# Exploring a minibinder against Weaselvirus thioredoxin

Our target is thioredoxin from Weaselvirus: MKTLIVYGQDLDNCVLCRQYEPVVQMLIEEGYEVERIDAFTPEGIANPRNLEYQVMGTPTTIILNDGEYETQFVGARPLSFMHKLLEN

We start from this minibinder: MKVTITIEPSGKGQMFMNVFIEDEKGNEATMDIKIFYSIDKNGKKSLRIHIFEMSYPEELEDEIVKKIKEIYEFLKKLFLN

Folding the sequences together gives this model.
């Protein structure tokens, strides 16, 4: 099962995060598991996964399949792209 | 369709890959990818594929997604097997 980790930040401070938010919400409503990490809170800065993924900007999406890393990308992407990427 | 892929070293355990796609109508797409490969002290292998720039028109969305999946499978076989 594919799951997502989405690094973001305060929507007031991130135009691309705002553009991506409807897409992420739709994926959640469709039943995808999505973990959210705020890159600029103390909890997000301290997240041990930061060293693993070397996140370079927000929003950043990491794709896992049955817990195994597949890919990651920076930026907001449309739902059509996300559906195609998440399909088998 | 024309697909050009270049790969070059960019540091210890790091590679830079550019993917360029052009169709017969002149639509163009590109991806810039950093690839990180390492083996820890216990022999555990790690592969990270970071698409940090991606630009494509709607006409090439299917092909861009296809290439992301093909690159993952190729690099996994090359580095994790």

All structures and binding effects that follow are computed predictions, and none is measured in a laboratory.

## 1. Glu28Lys

Let's begin on the binder's third strand. Glu28 has no lasting contact with the target, and Glu28Lys reverses its charge. The mutation is predicted to leave binding about the same. Lysine finds no partner either, so we keep the starting design.

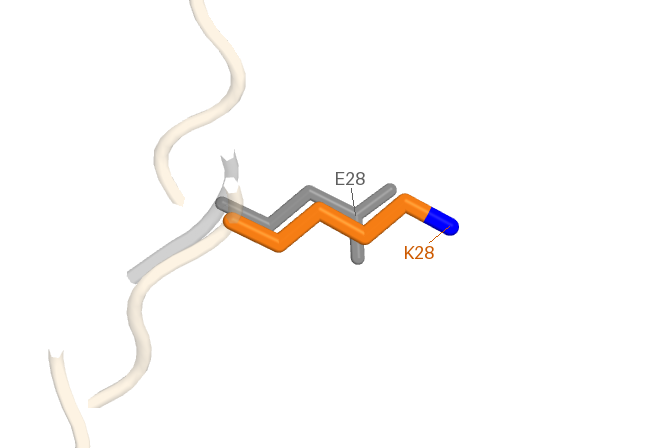
Glu28Lys, with the old side chain gray and the new one orange; target residues would be blue, but none is near enough to draw. Dashes in these pictures mark polar contacts in a single prediction; a bond that most other predictions lack is treated as absent in the text.

## 2. Glu61Ile

Now we turn to the binder's helix. Glu61 lies against the target's Ser80, Phe81 and Lys84, forming a hydrogen bond with the serine and a salt bridge with the lysine. Glu61Ile is predicted to weaken binding sharply, and we set it aside.

Isoleucine keeps only the contact with Phe81, since a hydrocarbon side chain can make neither polar interaction. Other contacts go too, including the one between the binder's Ile68 and the target's Phe81. The glutamate probably helps seat the binder against this target helix.

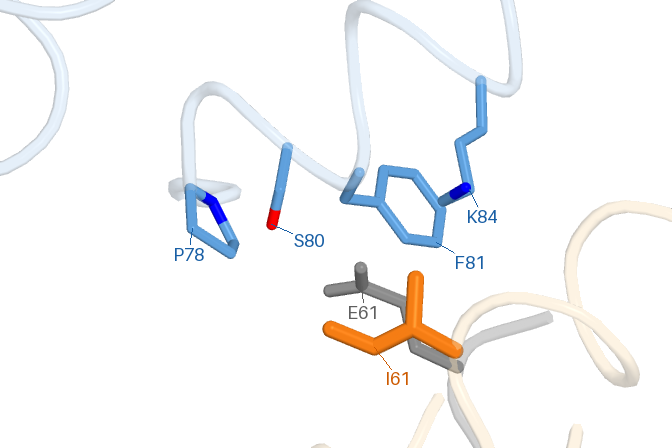
Glu61Ile beside the target's Pro78, Ser80, Phe81 and Lys84.

## 3. Phe36Tyr/Ile49Glu/Asp62Asn/Val65Ile

This candidate changes both the sheet and the helix. On the binder's strands, Phe36 rests on the target's Gln54, while the backbone of Ile49 hydrogen-bonds to the target's Tyr69, Thr71 and Gln72. On the binder's helix, Asp62 forms a salt bridge with the target's Lys84, and Val65 nestles against its Phe81, Lys84 and Leu85.

Together, the mutations are predicted to diminish binding greatly. The binder cannot be placed with confidence, so we have no new contacts to interpret. Losing the aspartate's charge or adding one at position 49 could be costly, but we cannot separate the causes.

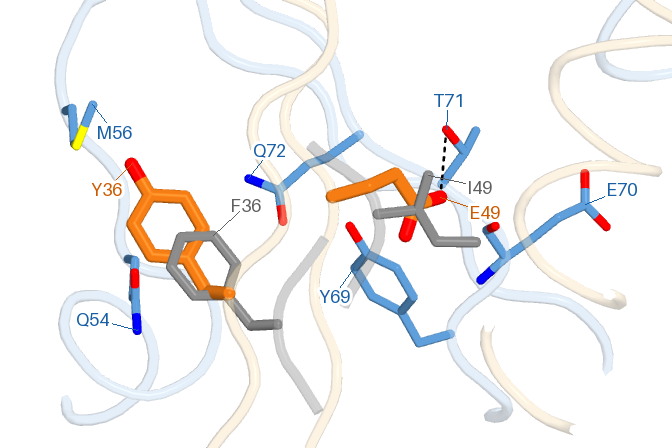
Ile49Glu and Phe36Tyr, with target residues including Gln54, Tyr69, Thr71 and Gln72.

## 4. Phe36Leu

What happens if we change only the binder's Phe36, the ring resting on the target's Gln54? Phe36Leu is predicted to strengthen binding, and it becomes the best design so far.

The smaller leucine merely grazes Gln54, so added contact doesn't explain the gain. Perhaps it fits more comfortably beside that polar loop residue, or within the binder itself.

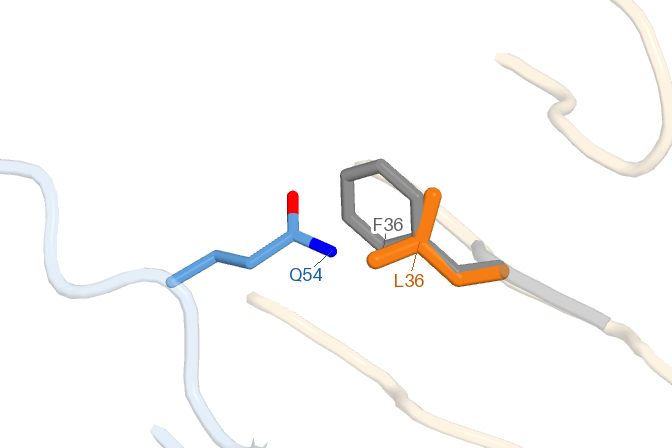
Phe36Leu next to the target's Gln54.

## 5. Ser46Thr

Ser46, on the binder's fourth strand, makes no consistent contact with the target. With Ser46Thr, predicted binding is essentially unchanged. Threonine generally suits strands, but it gains no target contact here, and we keep serine.

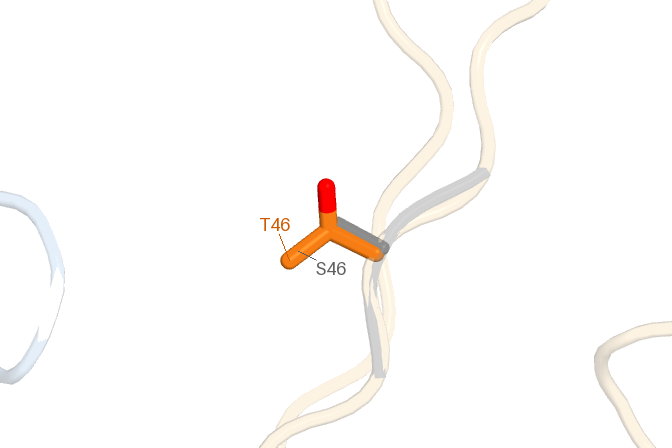
Ser46Thr, with no target residue close enough to show.

## 6. Leu47Thr/Met54Phe/Tyr56Phe/Val65Ile

Much of this candidate centers on the target's Phe81, which the binder's Met54, Tyr56 and Val65 all touch. Met54 also meets the target's Phe73 and Arg77, with a backbone hydrogen bond to the latter, and Val65 reaches its Lys84 and Leu85. The binder's Leu47 just brushes the target's Tyr69.

This combination is predicted to weaken binding severely, so we drop it. The binder's Phe54 keeps the packing but loses the hydrogen bond, Ile65 loses the target's Leu85, and Glu61 lets go of the target's Ser80. A new hydrogen bond from the binder's Tyr72 to the backbone of the target's Tyr69 doesn't compensate. Bulkier side chains at 54 and 65 may shift the helix, though neither is tested alone.

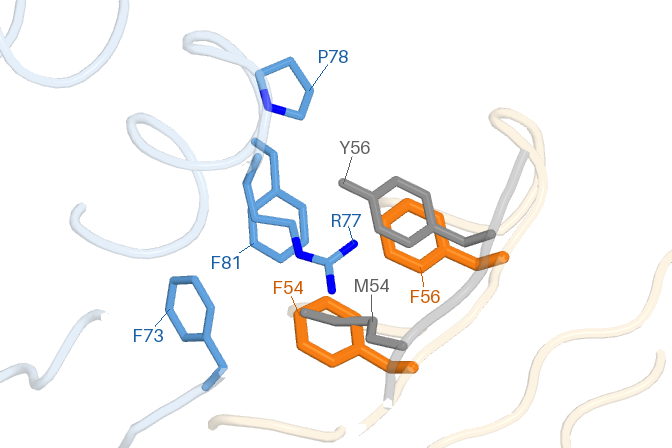
Met54Phe and Tyr56Phe near the target's Phe73, Arg77, Pro78 and Phe81.

## 7. His50Asn

In the best design so far, the binder's His50 sits on the fourth strand, against the target's Gln72. His50Asn is predicted to have little effect on binding. Asparagine makes the same contact, which suggests that a small polar side chain is enough. Histidine stays for now.

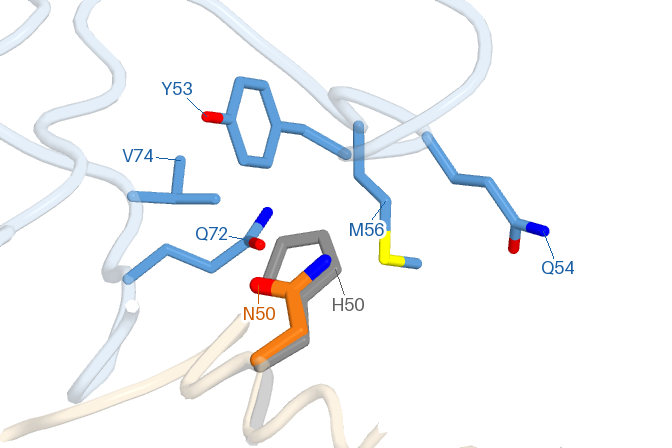
His50Asn among target residues including Met56, Gln72 and Val74.

## 8. Lys67Gln

Lys67Gln removes a positive charge from the binder's helix, at a position with no regular target partner. The prediction is for much the same binding. Glutamine doesn't engage the target either, and we leave the lysine in place.

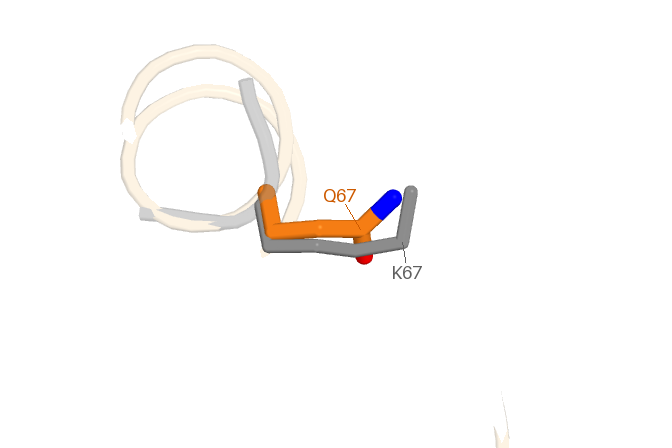
Lys67Gln, with no target residue within drawing range.

## 9. His50Asn/Phe52Tyr/Met54Ile/Tyr72Arg

Here we follow the binder's fourth strand: His50 touches the target's Gln72, Phe52 skims its Met56 and Val74, and Met54 meets its Phe73, Arg77 and Phe81. Over on the binder's helix, Tyr72 leans on the target's Glu70. The mutations together are predicted to neither strengthen nor weaken binding appreciably, and we don't adopt them.

The binder's Arg72 gains a salt bridge with the target's Glu70, though it also approaches the target's positive Lys2. The binder's Tyr52 settles onto the target's Met56. Meanwhile, Ile54 loses the target's Phe73 and Phe81, along with the hydrogen bond to Arg77. Gains and losses may be canceling out.

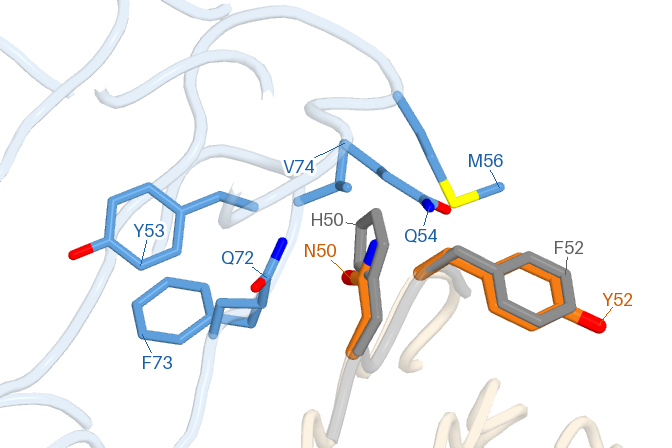
His50Asn and Phe52Tyr, with target residues including Met56, Gln72, Phe73 and Val74.

## 10. Gln14Ile/His50Asn/Tyr56Phe/Tyr72Arg

The binder's Gln14, on the second strand, has no stable target contact. Its His50, Tyr56 and Tyr72 touch the target's Gln72, Phe81 and Glu70, respectively. This set is predicted to boost binding, and we carry all of it forward, along with Leu36, as the best design so far.

Asn50 and Phe56 keep their predecessors' contacts, and Ile14 stays clear of the target. Arg72 again forms a salt bridge with the target's Glu70, this time with Met54 still in the binder. That charge pairing is a plausible contributor, but it isn't isolated, and Ile14 could also help by favoring the binder's strand.

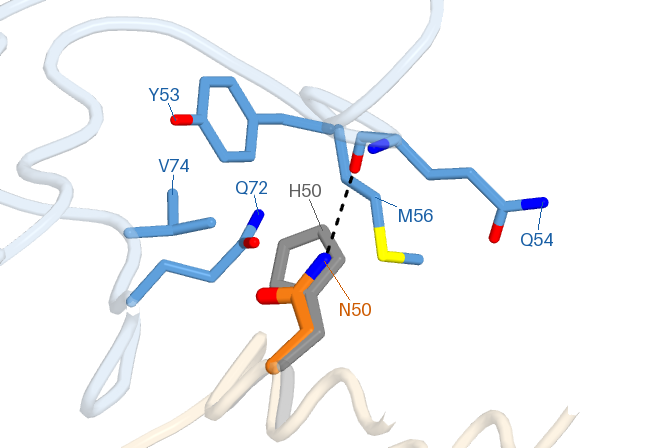
His50Asn, with nearby target residues including Met56, Gln72 and Val74.

## 11. Arg48Val/Ile49Val/Ile51Arg/Phe52Met

Now consider the strand pairing itself. The binder's Ile49 and Ile51 make backbone hydrogen bonds along the target's Tyr69 to Val74 stretch, and Ile51 also presses against its Phe73. The binder's Arg48 touches the target's Tyr69 and hydrogen-bonds to the backbone of its Glu52, while Phe52 rests on the target's Met56.

A large drop in binding is predicted, and we discard the candidate. Val49 keeps only its bond to the target's Tyr69, and Arg51 hardly reaches the target. The binder's Met52 picks up Phe73 and a backbone bond to Val74, suggesting that the strand has slipped. Placing a charge where isoleucine meets an aromatic ring is a likely cause, though only one of several.

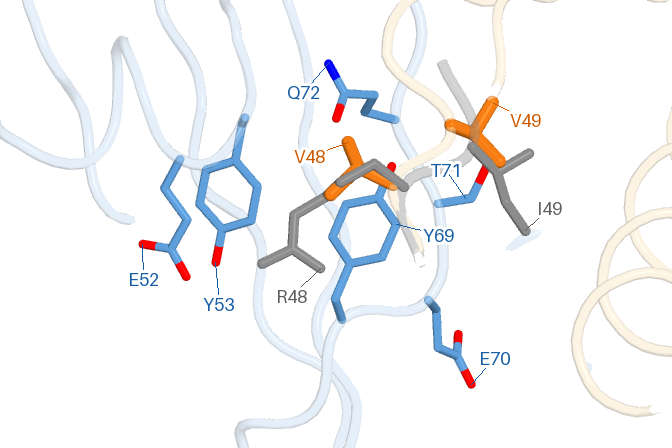
Arg48Val and Ile49Val facing the target's Glu52, Tyr53 and Tyr69 through Gln72.

## 12. Lys12Glu

Lys12Glu flips a charge in a binder loop that position 12 does not use to grip the target. Binding is predicted to hold steady. Glutamate finds no target partner either, so we retain Lys12.

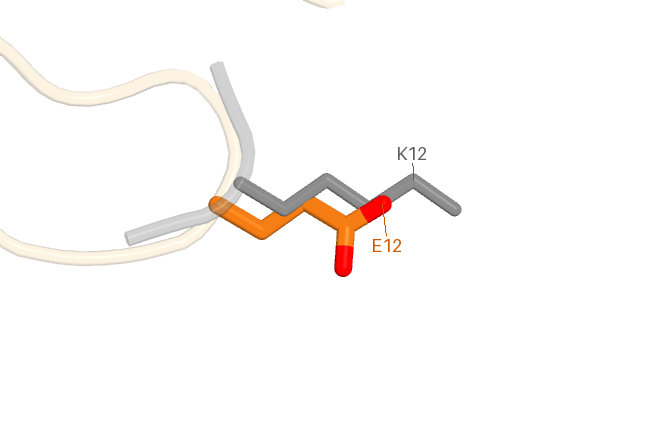
Lys12Glu, with no target residue near enough to appear.

## 13. Leu36Val/Ile49Asn/Phe52Trp/Val65Leu

Going in, the binder's Leu36 grazes the target's Gln54, Ile49 pairs with the target strand, and Phe52 touches the target's Met56. The binder's Val65 sits against the target's Phe81, Lys84 and Leu85. These mutations are predicted to diminish binding, and we pass over them.

Locally, things look fine: Val36 rests on the target's Gln54, Asn49 adds a hydrogen bond to its Thr71, and Trp52 and Leu65 keep the old partners. But the binder's Glu61 loses the target's Ser80 and no longer lies against Lys84. The larger Leu65, one helical turn away, may be displacing it.

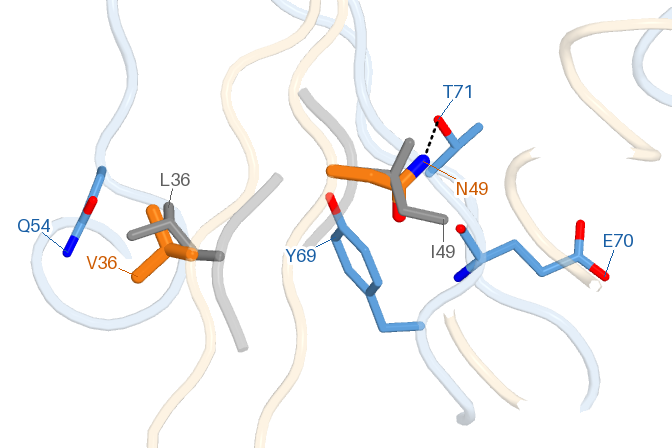
Ile49Asn and Leu36Val beside the target's Gln54, Tyr69, Glu70 and Thr71.

## 14. Pro9Gln/Phe56Tyr/Ile64Thr/Leu78Lys

The binder's Pro9 and Leu78 have no persistent target contacts. Its Phe56 rests on the target's Phe81, which its Ile64 only brushes. Predicted binding hardly moves with these mutations, so the best design so far stands.

Tyr56 keeps the Phe81 contact, Thr64 draws away, and Gln9 and Lys78 gain no partners. The binder's Ile49 trades a hydrogen bond to the target's Thr71 for packing. Either aromatic ring seems acceptable at position 56.

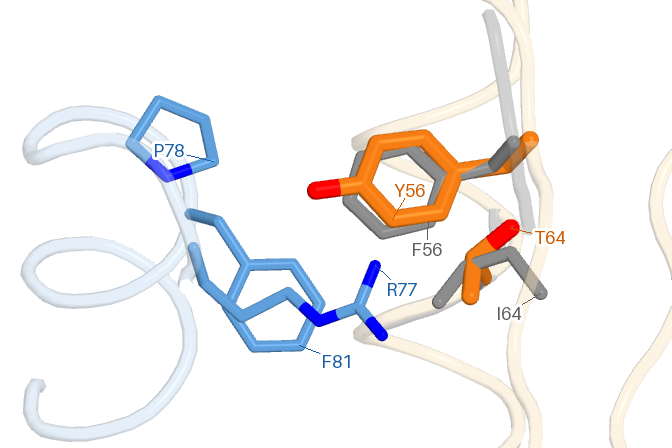
Phe56Tyr and Ile64Thr near the target's Arg77, Pro78 and Phe81.

## 15. Asn50Trp

We return to the binder's Asn50, which touches the target's Gln72. Asn50Trp is predicted to weaken binding, so asparagine stays.

Tryptophan reaches both Gln72 and Met56 on the target, but the binder's Phe52 loses its own contact with Met56. Since histidine and asparagine perform alike here, the big ring is probably crowding its neighbor.

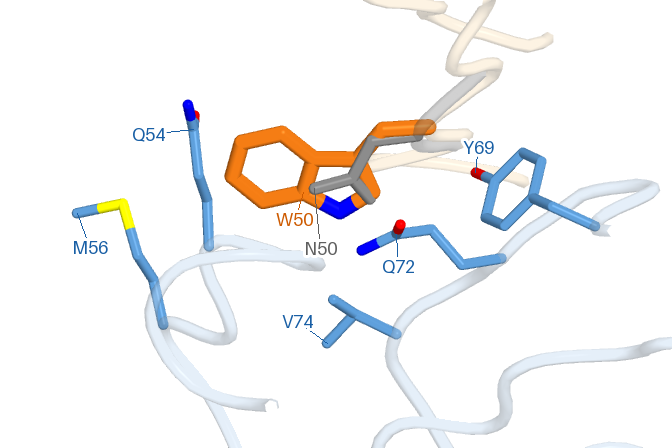
Asn50Trp amid target residues including Met56, Gln72 and Val74.

## 16. Arg48Pro

The binder's Arg48 lies against the target's Tyr69 and hydrogen-bonds to the backbone of its Glu52. Arg48Pro is predicted to leave binding roughly where it is, and we keep arginine.

Proline touches the target's Tyr53 instead, and the binder's Asn50 gains the target's Met56. The binder's Ile49 loses its backbone bonds to the target's Thr71 and Gln72. The new packing may offset that, and this end of the strand appears to have some give.

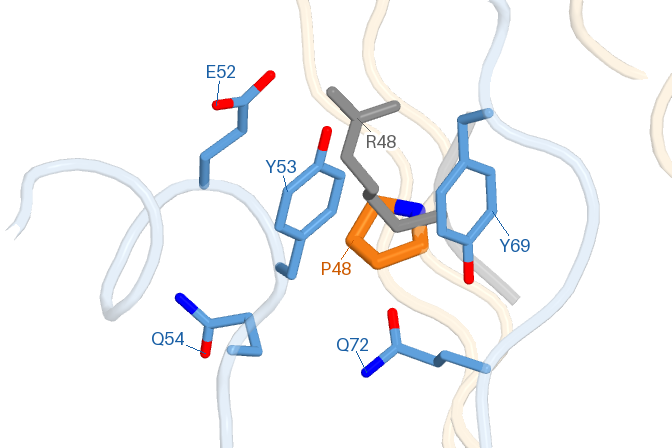
Arg48Pro with the target's Glu52, Tyr53, Gln54, Tyr69 and Gln72.

## 17. Ile71Thr

Ile71 sits on the binder's helix without a sustained target contact. For Ile71Thr, no real change in binding is predicted. The more polar threonine also stays off the target, and we don't carry it forward.

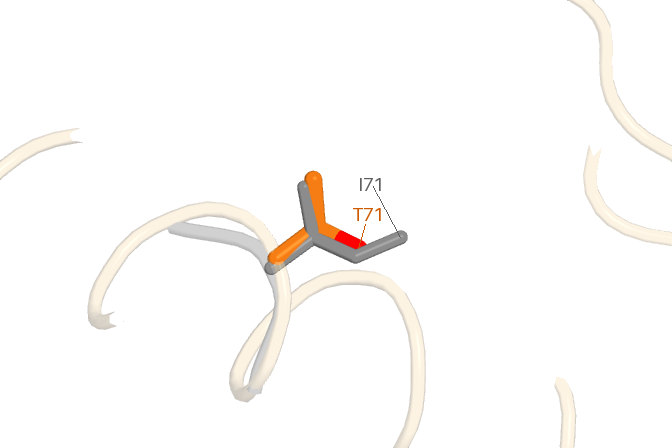
Ile71Thr, with no target residue close enough to include.

## 18. Phe52Trp/Phe56Tyr/Glu61Gly/Arg72His

The binder's Phe52 and Phe56 touch the target's Met56 and Phe81, respectively. Its Glu61 engages the target's Ser80, Phe81 and Lys84, and its Arg72 pairs with the target's Glu70. This candidate is predicted to diminish binding drastically, and we reject it.

Gly61 has no lasting target contact, His72 touches Glu70 without a salt bridge, and Trp52 only skims the target's Val74. The binder's Ile68 also loses the target's Phe81, as it does with Glu61Ile. That parallel makes the missing glutamate a strong suspect, and glycine may loosen the helix as well.

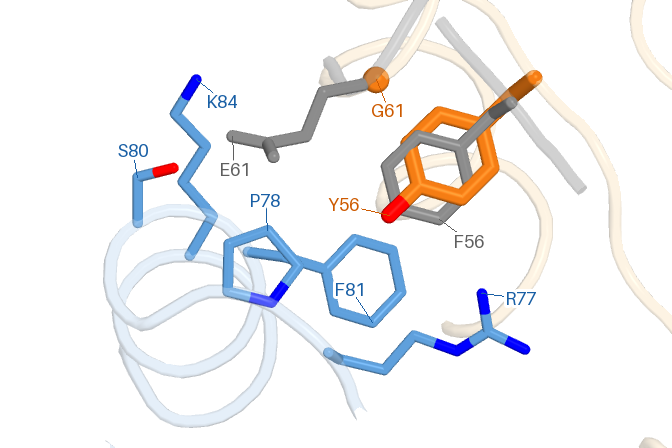
Glu61Gly and Phe56Tyr, with target residues including Ser80, Phe81 and Lys84.

## 19. Leu36Ile/Leu47Val/Arg48Glu/Glu61Gln

The binder's Leu36 and Leu47 lightly touch the target's Gln54 and Tyr69, respectively. Its Arg48 engages the target's Glu52 and Tyr69, and its Glu61 holds the target's Ser80, Phe81 and Lys84. The combination is predicted to weaken binding, and we leave it behind.

Ile36 and Val47 make the same faint contacts. Glu48 loses the hydrogen bond and brings a negative charge near the target's Glu52. Gln61 keeps Ser80 and Phe81 but gives up Lys84, which suggests that the glutamate's charge matters, although Glu48 may share the cost.

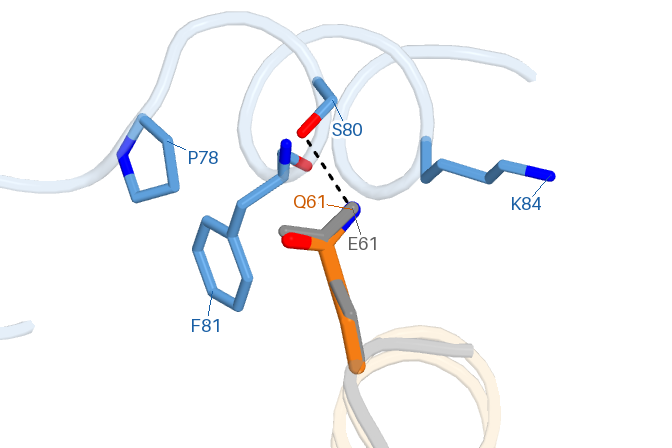
Glu61Gln beside the target's Pro78, Ser80, Phe81 and Lys84.

## What this target wants from a binder

The best design overall is candidate 10, which differs from the start by Gln14Ile/Phe36Leu/His50Asn/Tyr56Phe/Tyr72Arg. It has a confidently modelled interface and is predicted to bind more strongly than the starting design.

Here is its sequence: MKVTITIEPSGKGIMFMNVFIEDEKGNEATMDIKILYSIDKNGKKSLRINIFEMSFPEELEDEIVKKIKEIREFLKKLFLN

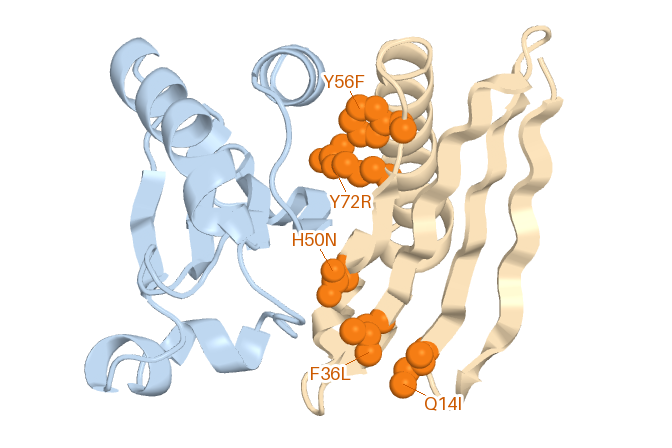
The final complex, with the target pale blue, the binder pale orange and side chains that differ from the start as orange spheres.

So what do the predictions favor? First, a binder strand that pairs with the target's Tyr69 to Val74 stretch through positions 49 and 51, with a hydrophobic side chain at 51 against the target's Phe73. Nearby, they favor a modestly sized polar residue at binder position 50, and leucine over phenylalanine at 36.

Second, they favor a hydrophobic cover for the target's Phe81 and Leu85, supplied by the binder's Met54, Val65, Ile68 and either phenylalanine or tyrosine at 56.

Third, they favor complementary charges around that patch. The clearest case is the binder's Glu61, facing the target's Ser80 and Lys84. The binder's Asp62 also pairs with Lys84, its Lys69 hydrogen-bonds to the target backbone, and its Arg72 pairs with the target's Glu70, though none of these is tested alone.

The predictions argue against replacing the binder's Glu61 or putting tryptophan at 50. More tentatively, since the evidence comes from combinations, they disfavor a charge at 51 and extra bulk at 65. Single mutations away from the interface make little predicted difference.